# Tutorial: Tuning a Minibinder Against a Hemerythrin-like Domain Protein

The target is a hemerythrin-like domain-containing protein from Eurotiomycetes; the sequence shown may be one domain of it. The binder is a minibinder of 73 residues.

Target sequence: MSAGSASSPSLPPLSPADFRIFNRLAEEMEYYHSRFRATWDVLYASTAPGKTKLSPMQLINMGIQFCQHLEGHHNIEEAHWFPFLARKMEGFRPRQFAKDQHKEIHKGLEALMPYLLECKRGDRELRRDEVRTIMDSFSDVLWRHLDEEVKELEADNMRKYWTKEEMKRFPF

Starting binder sequence: MEEFSDAEARIEFLYQEFLLFANSADPDELRKDAKRFFRRLRAIAFQNPGNPAVRRLIEKKRREVERLVRERR

Structure prediction before any mutation:
């Protein structure tokens, strides 16, 4: 029997073409995450005193759409992305970082969305400081999730689990 | 109706993700977003061959997004 090296050999650099194949999911995910960050930044700026440009109704509507779409994006990930990735990657299995972070983020959305809906119906006065407090309650887990999810999907990590042919067959 | 429901639900979620970002996109960003959306729709079509409901919904969403891109010029 060969003396099987226990070392973790460094993998050779990927060619530019192979890098694009292995990095594809990270690029797809980062694209959507950057748009959620951009929308969040506009909302968050509008919760502070100063030079905000959003009217109360603009803030309410944009916030509701943000909550609905982020929840929908996570539901798509949990229904389609995570089960496929979880075949080989521990972090996407139940009770691991990605799904646990979704759960914590959704607790924040469950506070934010009803607040804004009550404001939209006229049942509650919009208080920008209250919106900011709710956003602050889950912002740390949100940003950590977005960063860690992309990092898990980067080419250097994906090449550890998937062949190039498998990468080409991902349905997403 | 699991195949029908799952694929159509995914198309709707992808369309809603497109719409979220379309509101803040400039025309070049919107065109890039549309190309990504169309590529993802093609992947769903590939996974659901011979499903006319999926094909019809994909074509409907393609036309809607093409209209939005055209109107933002």
């Amino acid at each position: 029997m060969s003396a099987g090296s226990a070392s973790s050999p460094s993998l050779p650099p990927l060619s530019p073409a192979d890098f694009r194949i292995f990095n594809r999911l990270a690029e797809e995910m980062e694209y959507y995450h950057s748009r959620f960050r951009a929308t969040w930044d506009v909302l968050y700026a509008s919760t502070a005193p100063g030079k905000t440009k959003l009217s109360p109704m603009q803030l309410i509507n944009m916030g509701i759409q943000f909550c609905q779409h982020l929840e929908g994006h996570h539901n798509i990930e949990e229904a389609h992305w995570f089960p496929f990735l979880a075949r080989k990657m521990e972090g996407f299995r139940p009770r691991q970082f990605a799904k646990d972070q979704h759960k914590e983020i959704h607790k924040g959305l469950e506070a934010l969305m009803p607040y804004l809906l009550e404001c939209k119906r006229g049942d509650r006065e919009l208080r920008r400081d209250e919106v900011r407090t709710i956003m602050d309650s889950f912002s740390d887990v949100l940003w950590r999730h977005l960063d860690e999810e992309v990092k898990e999907l980067e080419a250097d990590n994906m090449r550890k689990y998937w062949t190039k042919e498998e990468m080409k067959r991902f349905p997403f | 109706m699991e195949e029908f429901s799952d694929a159509e639900a995914r198309i709707e979620f992808l369309y809603q993700e497109f719409l979220l970002f379309a509101n803040s996109a400039d025309p070049d960003e919107l065109r890039k977003d549309a190309k990504r959306f169309f590529r993802r729709l093609r992947a769903i079509a590939f996974q659901n061959p011979g499903n006319p409901a999926v094909r019809r919904l994909i074509e409907k969403k393609r036309r809607e997004v093409e209209r939005l891109v055209r109107e933002r010029r």

Every structure and every effect on binding described here was computed, not measured.

## The middle of helix 1

The first mutant combined two changes in the binder's first helix, Arg10Leu and Phe21Lys. Together they were predicted to destabilize the complex, so the starting design was kept. The model had not settled on a docked arrangement for the start, and it did not settle on one for the mutant either. With no dependable contacts on either side, the result cannot be traced to particular interactions. One possible factor is that Phe21Lys replaced a greasy aromatic ring with a charged chain.

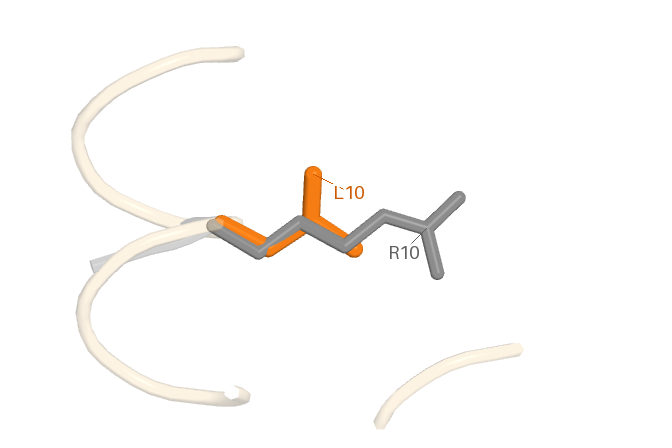
Arg10Leu, with the old side chain in gray and the new one in orange, the old binder laid onto the new pose; no target residue (blue in these close-ups) is close enough to be drawn. The close-ups each come from a single predicted structure, whose polar contacts are dashed; a bond that most other predictions lack is treated as absent in the text.

The next mutant, again built on the starting design, carried Glu17Met and Phe21Trp, both in helix 1. Predicted binding was stronger, and this became the best design so far. A defined interface now appeared: the binder's Met17 lay against the target's Tyr32 and Ile76, while its Trp21 packed on the target's Arg35, Phe36 and His69. A plausible reason is that two nonpolar side chains suited this largely nonpolar and aromatic surface. Since the changes came together, neither can be given the credit alone.

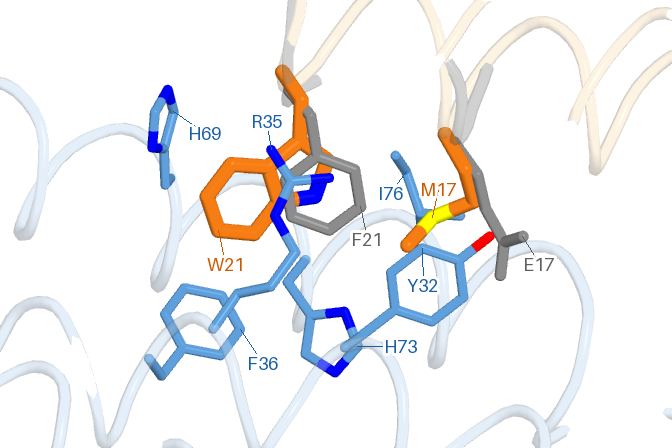
Phe21Trp and Glu17Met, the old binder laid onto the new pose, with the target's Tyr32, Arg35, Phe36, His69, His73 and Ile76.

Three changes followed in one mutant: Gln16Asp and Trp21Tyr in helix 1, and Asp33Gln in helix 2. The combination was predicted to destabilize the complex and was set aside. Before the changes, the binder's Trp21 packed on the target's Arg35, Phe36 and His69, and its Asp33 made a hydrogen bond to the target's Tyr31 and a salt bridge with Arg35. Gln16 made only slight contact with Ile76. Afterwards the model no longer gave a dependable pose. Asp33Gln removed the negative charge needed for the salt bridge, which may have contributed, but the three effects cannot be separated.

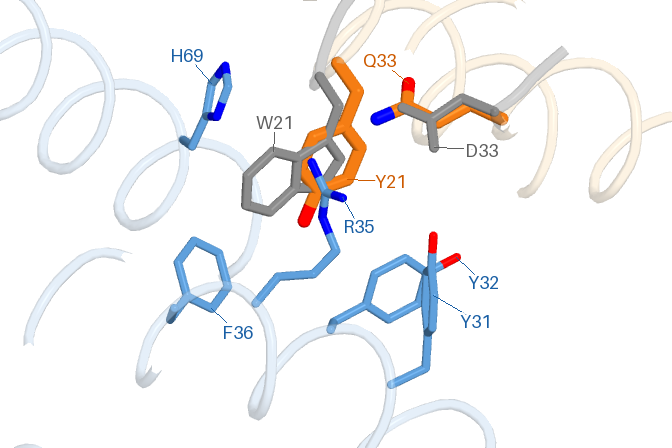
Trp21Tyr and Asp33Gln beside the target's Tyr31, Tyr32, Arg35, Phe36 and His69.

## The N-terminal loop and helix 2

Glu3Met, in the loop before helix 1, was paired with Arg36Tyr in helix 2. Predicted binding hardly changed, and the pair was not carried forward. The binder's Glu3 had made only marginal contact with the target's Arg169, and Met3 made no steady contact. Arg36 had formed a salt bridge with the target's Glu28 and packed on Tyr31; Tyr36 kept only the packing. Elsewhere, the binder's Arg10 gained hydrogen bonds to the target's backbone at Lys168 and Phe172, and its Glu29 gained a salt bridge with Arg35. These gains may have offset the lost charge pair.

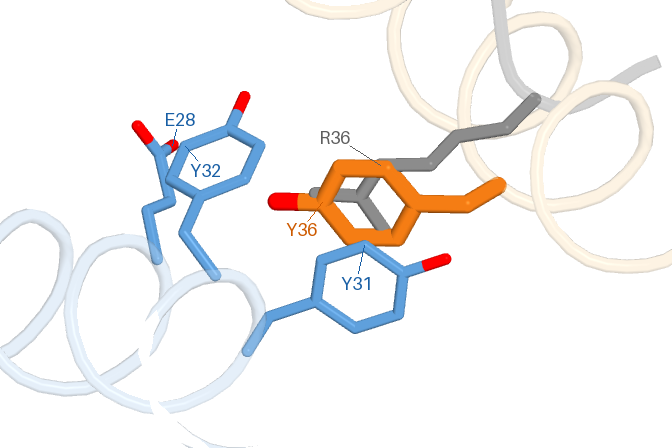
Arg36Tyr near the target's Glu28, Tyr31 and Tyr32.

Arg10Leu returned, this time with Ala43Lys in helix 2. The pair was predicted to stabilize the complex and became the best design so far. The binder's Arg10 had sat near the like-charged Arg24 of the target while touching Pro171 and Phe172; Leu10 packed on Phe84 and Pro171 instead. Ala43 had made no steady contact, whereas Lys43 packed on Pro171 and its side chain formed a hydrogen bond to the backbone of Phe172. Lys43 also came near Arg24, so like charges still met there. The pose shifted as well, and the binder's Asp6 gained a salt bridge with the target's Arg87. The added nonpolar packing and hydrogen bonding probably helped, but the two changes were not tested apart on this background.

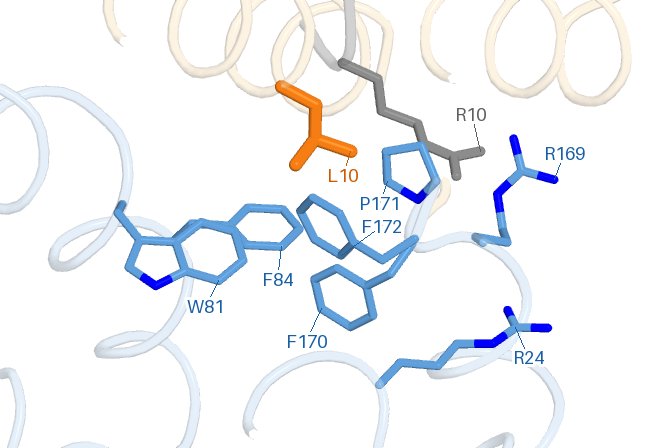
Arg10Leu among the target's Arg24, Trp81, Phe84, Arg169, Phe170, Pro171 and Phe172.

## Around the target's His80

Phe4Leu, in the N-terminal loop, was combined with Glu12Leu in helix 1. This mutant was predicted to bind more weakly, and the best design so far stood. Neither Phe4 nor Leu4 made steady contact. The binder's Glu12 had packed on the target's His80, and Leu12 lost that contact. A hydrogen bond from the side chain of Arg40 to the backbone of Pro171 also disappeared. An acidic side chain may simply suit a histidine better than a nonpolar one.

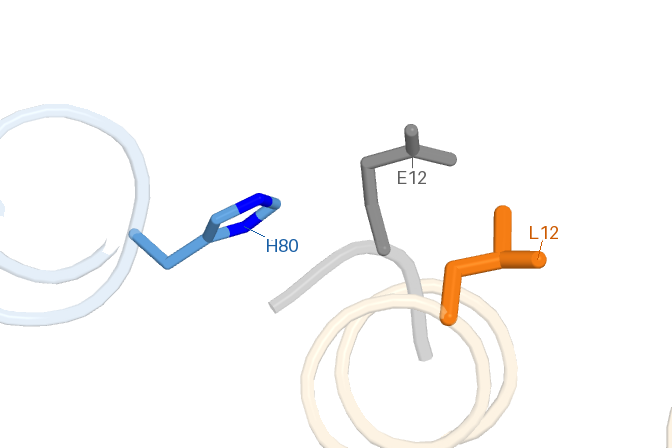
Glu12Leu beside the target's His80.

Glu12Leu was then tried alone. It too was predicted to destabilize the complex and was not kept. Here Leu12 still packed on the target's His80, so lost touch at this position was not the explanation. Polar contacts went missing elsewhere: the side chains of the binder's Arg40, Lys43 and Gln47 lost hydrogen bonds to the target's backbone at Pro171, Phe172 and Lys168. The loss of glutamate's charge next to a histidine again offers a possible reason.

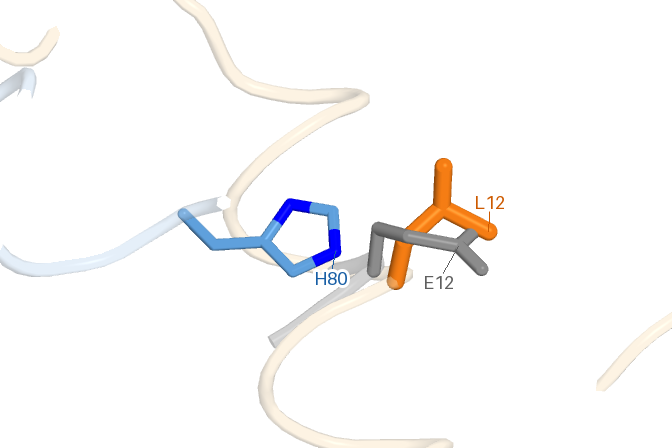
Glu12Leu as a single change, with the target's His80.

Glu12Met tested a different nonpolar side chain at the same place. Predicted binding was weaker, and Glu12 stayed. Met12 only grazed the target's His80. The binder's Gln16 gained a hydrogen bond to that histidine and Trp21 gained packing on Tyr32, but Arg40 lost its hydrogen bond to the backbone of Pro171. The outcome fits the same inference: removing the acid was unhelpful, even with a flexible side chain in its place.

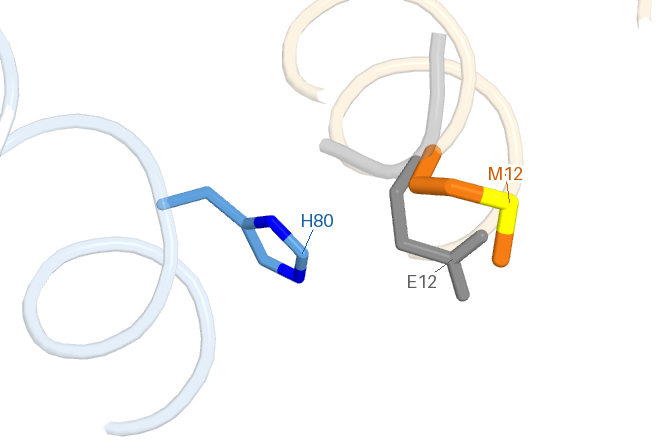
Glu12Met beside the target's His80.

A triple mutant joined Ala9His and Glu12Leu in helix 1 with Lys32Arg in helix 2. Predicted binding stayed about level, and the best design so far was retained. The binder's Ala9 had scarcely met the target's His80, while His9 formed a hydrogen bond to it. Leu12 packed on the same residue, and position 32 made no steady contact before or after. Several polar contacts from Ser24, Arg40 and Lys43 were lost. The new hydrogen bond may have balanced those losses, though the combination leaves this open.

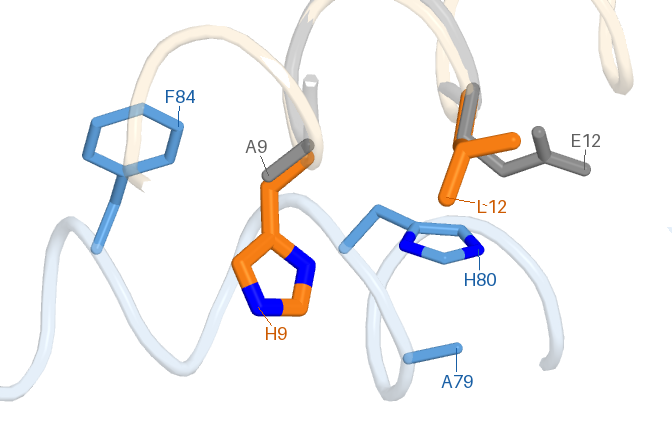
Ala9His and Glu12Leu near the target's Ala79, His80 and Phe84.

## Arg40 and the start of helix 1

Arg40Ile in helix 2 was paired with Asn51Asp, in a loop beyond that helix. The mutant was predicted to destabilize the complex and was dropped. The binder's Arg40 had made a salt bridge with the target's Glu28, a hydrogen bond to the backbone of Pro171, and packing contacts with Pro171 and Phe172. Ile40 kept the packing but, being uncharged, could not keep the salt bridge, which is a likely part of the cost. Position 51 made no steady contact in either version.

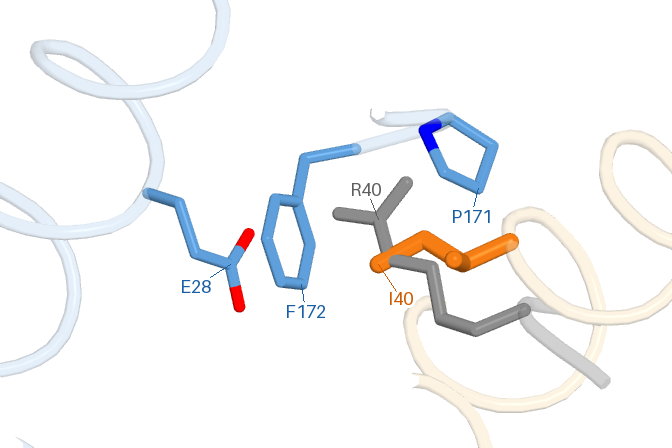
Arg40Ile near the target's Glu28, Pro171 and Phe172.

Phe4Leu, Ala9His and Lys32Arg were brought together with Glu12 left in place. This combination was predicted to stabilize the complex and became the best design so far. The binder's Leu4 made light contact with the target's His80 and Arg87, where Phe4 had made none that was steady. His9 both packed on His80 and formed a hydrogen bond to it. Arg32, like Lys32, made no steady contact. The polar and aromatic character of His9 may suit His80, but the share owed to each change remains unknown.

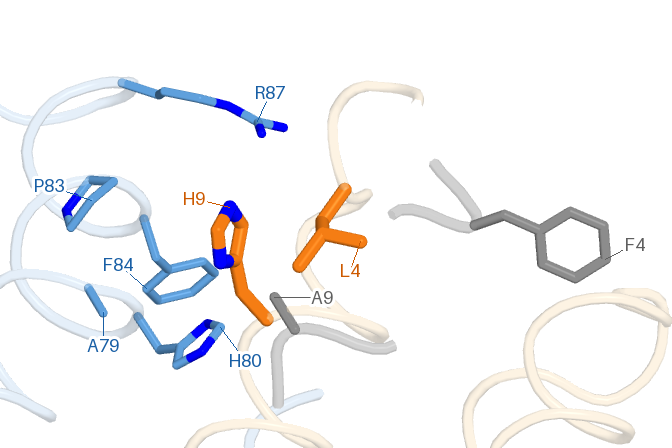
Ala9His and Phe4Leu with the target's Ala79, His80, Pro83, Phe84 and Arg87.

## Helix 1, on and off the interface

Leu19Ala was a single change in helix 1. It was predicted to stabilize the complex and was carried forward as the best design so far. Neither Leu19 nor Ala19 made steady contact with the target, so any benefit was indirect. Elsewhere, the binder's Phe13 and Leu14 gained packing on the target's Phe172, and Asp6 gained packing on Arg87, while Arg36 lost its salt bridge with Glu28. The contacts do not show why a smaller side chain at position 19 would bring this about.

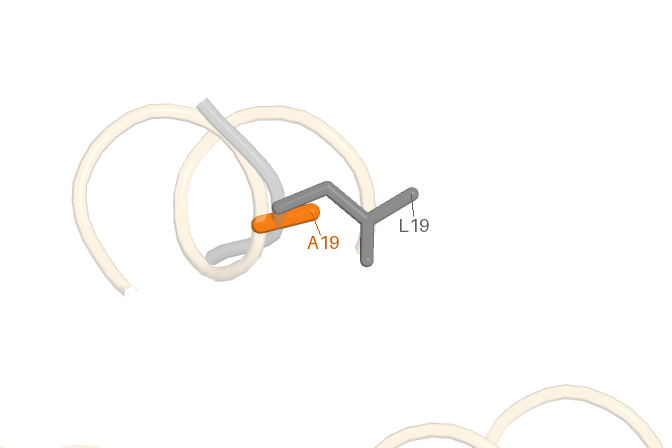
Leu19Ala, with no target residue close enough to be drawn.

Met17Phe, also in helix 1, was tested alone. Predicted binding was far weaker, so Met17 remained. Both side chains packed on the target's Tyr32, His73 and Ile76, so the list of neighbors does not account for the size of the drop. Phenylalanine is bulkier and more rigid than methionine, and may have fitted less easily. Away from the change, the binder's Glu29 lost its salt bridge with the target's Arg35.

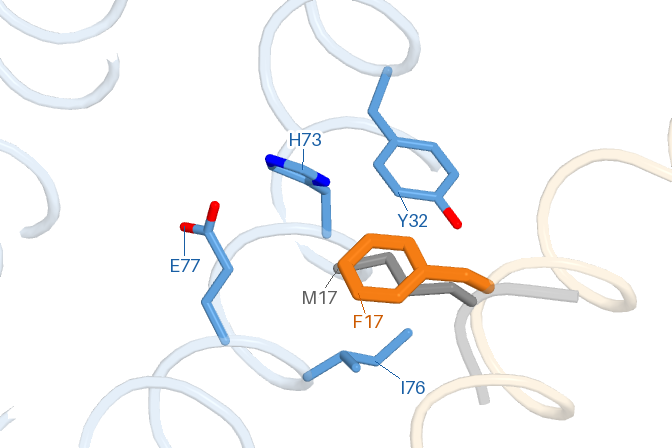
Met17Phe among the target's Tyr32, His73, Ile76 and Glu77.

## Return to the polar positions and the loop

Glu12Leu and Arg40Ile were next combined. The double mutant was predicted to bind more weakly and was not adopted. The binder's Leu12 still packed on the target's His80, but Ile40 lost the salt bridge with Glu28 and the packing on Phe172, keeping only Pro171. A new salt bridge from Arg36 to Glu28 did not rescue the prediction. Losing charge at both positions is a reasonable explanation, though their separate shares are not resolved here.

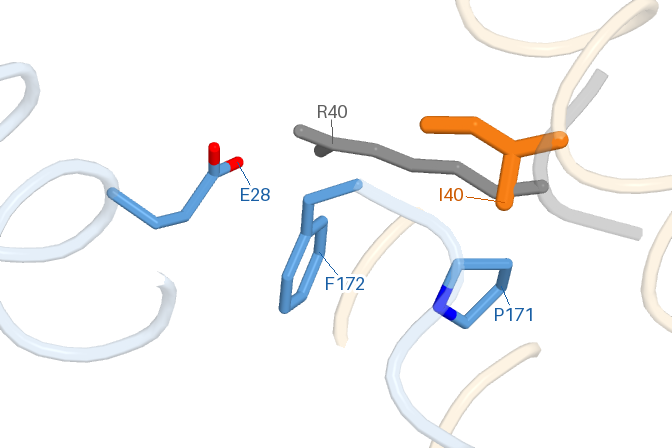
Arg40Ile, from the mutant that also carried Glu12Leu, near the target's Glu28, Pro171 and Phe172.

Glu3Pro altered the N-terminal loop. Predicted binding was essentially unchanged, and the best design so far stayed as it was. Neither Glu3 nor Pro3 made steady contact with the target. The only recorded difference was that the binder's Leu10 lost its packing on Phe172, which evidently mattered little overall.

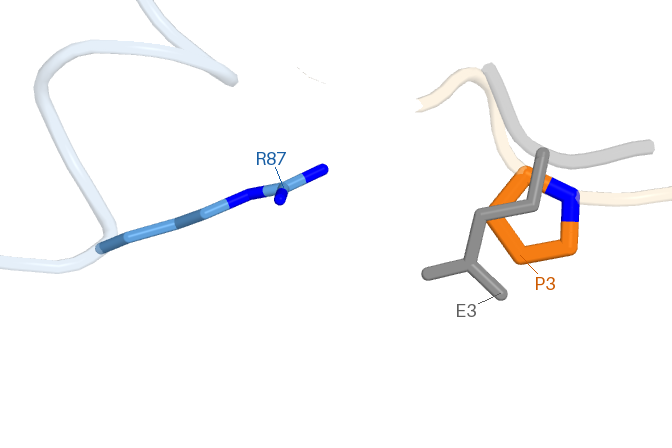
Glu3Pro, with the target's Arg87 nearby.

Gln16Leu in helix 1 was joined to Arg40Ile in helix 2. This pair was predicted to destabilize the complex by a large margin, and it was rejected. The binder's Gln16 had packed on the target's Ile76 and made a hydrogen bond to His80; Leu16 kept only the packing. Ile40 again touched Pro171 and Phe172 without the salt bridge to Glu28. Both changes gave up polar interactions, which probably hurt, but the pair does not show which loss weighed more.

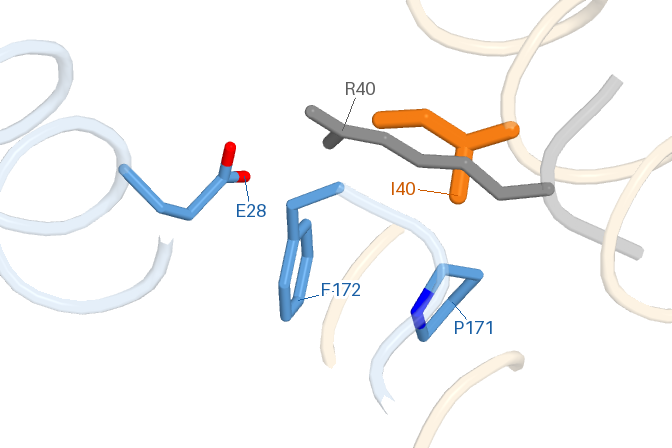
Arg40Ile, from the mutant that also carried Gln16Leu, near the target's Glu28, Pro171 and Phe172.

The best design overall was therefore the Leu19Ala mutant, together with the changes it had inherited: Phe4Leu, Ala9His, Arg10Leu, Glu17Met, Phe21Trp, Lys32Arg and Ala43Lys. Its predicted binding was far stronger than that of the starting design.

Final binder sequence: MEELSDAEHLIEFLYQMFALWANSADPDELRRDAKRFFRRLRKIAFQNPGNPAVRRLIEKKRREVERLVRERR

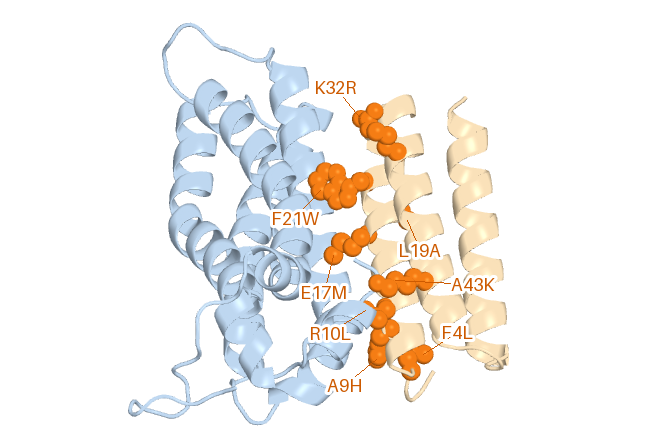
The whole final complex, with the target in pale blue, the binder in pale orange, and the side chains that differ from the start as orange spheres.

## What this target wants from a binder

The predictions favor a helix 1 with a nonpolar core and polar side chains around the target's His80. In the core, Met17 packs on Tyr32, His73 and Ile76; phenylalanine there was predicted to be much worse. Trp21 covers Arg35, Phe36 and His69. An aromatic side chain looks suitable, although the tyrosine and lysine variants were tested only alongside other changes. Leu10 adds packing on Phe84 and Phe172.

Near His80, the predictions favor keeping Glu12: leucine and methionine each did worse alone. Gln16 and His9 both form hydrogen bonds to His80. Their individual value is less certain, because each was changed only in combination.

On helix 2, Arg40 is worth keeping for its salt bridge with Glu28 and its packing on Pro171 and Phe172. Every mutant with isoleucine there was predicted to be worse, though always with a second change. Lys43 appears useful for packing on Pro171 and for hydrogen bonds to the target's backbone, despite sitting near the like-charged Arg24.

Avoid trading these polar side chains for greasy ones just because the packing survives. Position 3 seems tolerant, and position 19 shows that a residue without target contact can still matter to the prediction.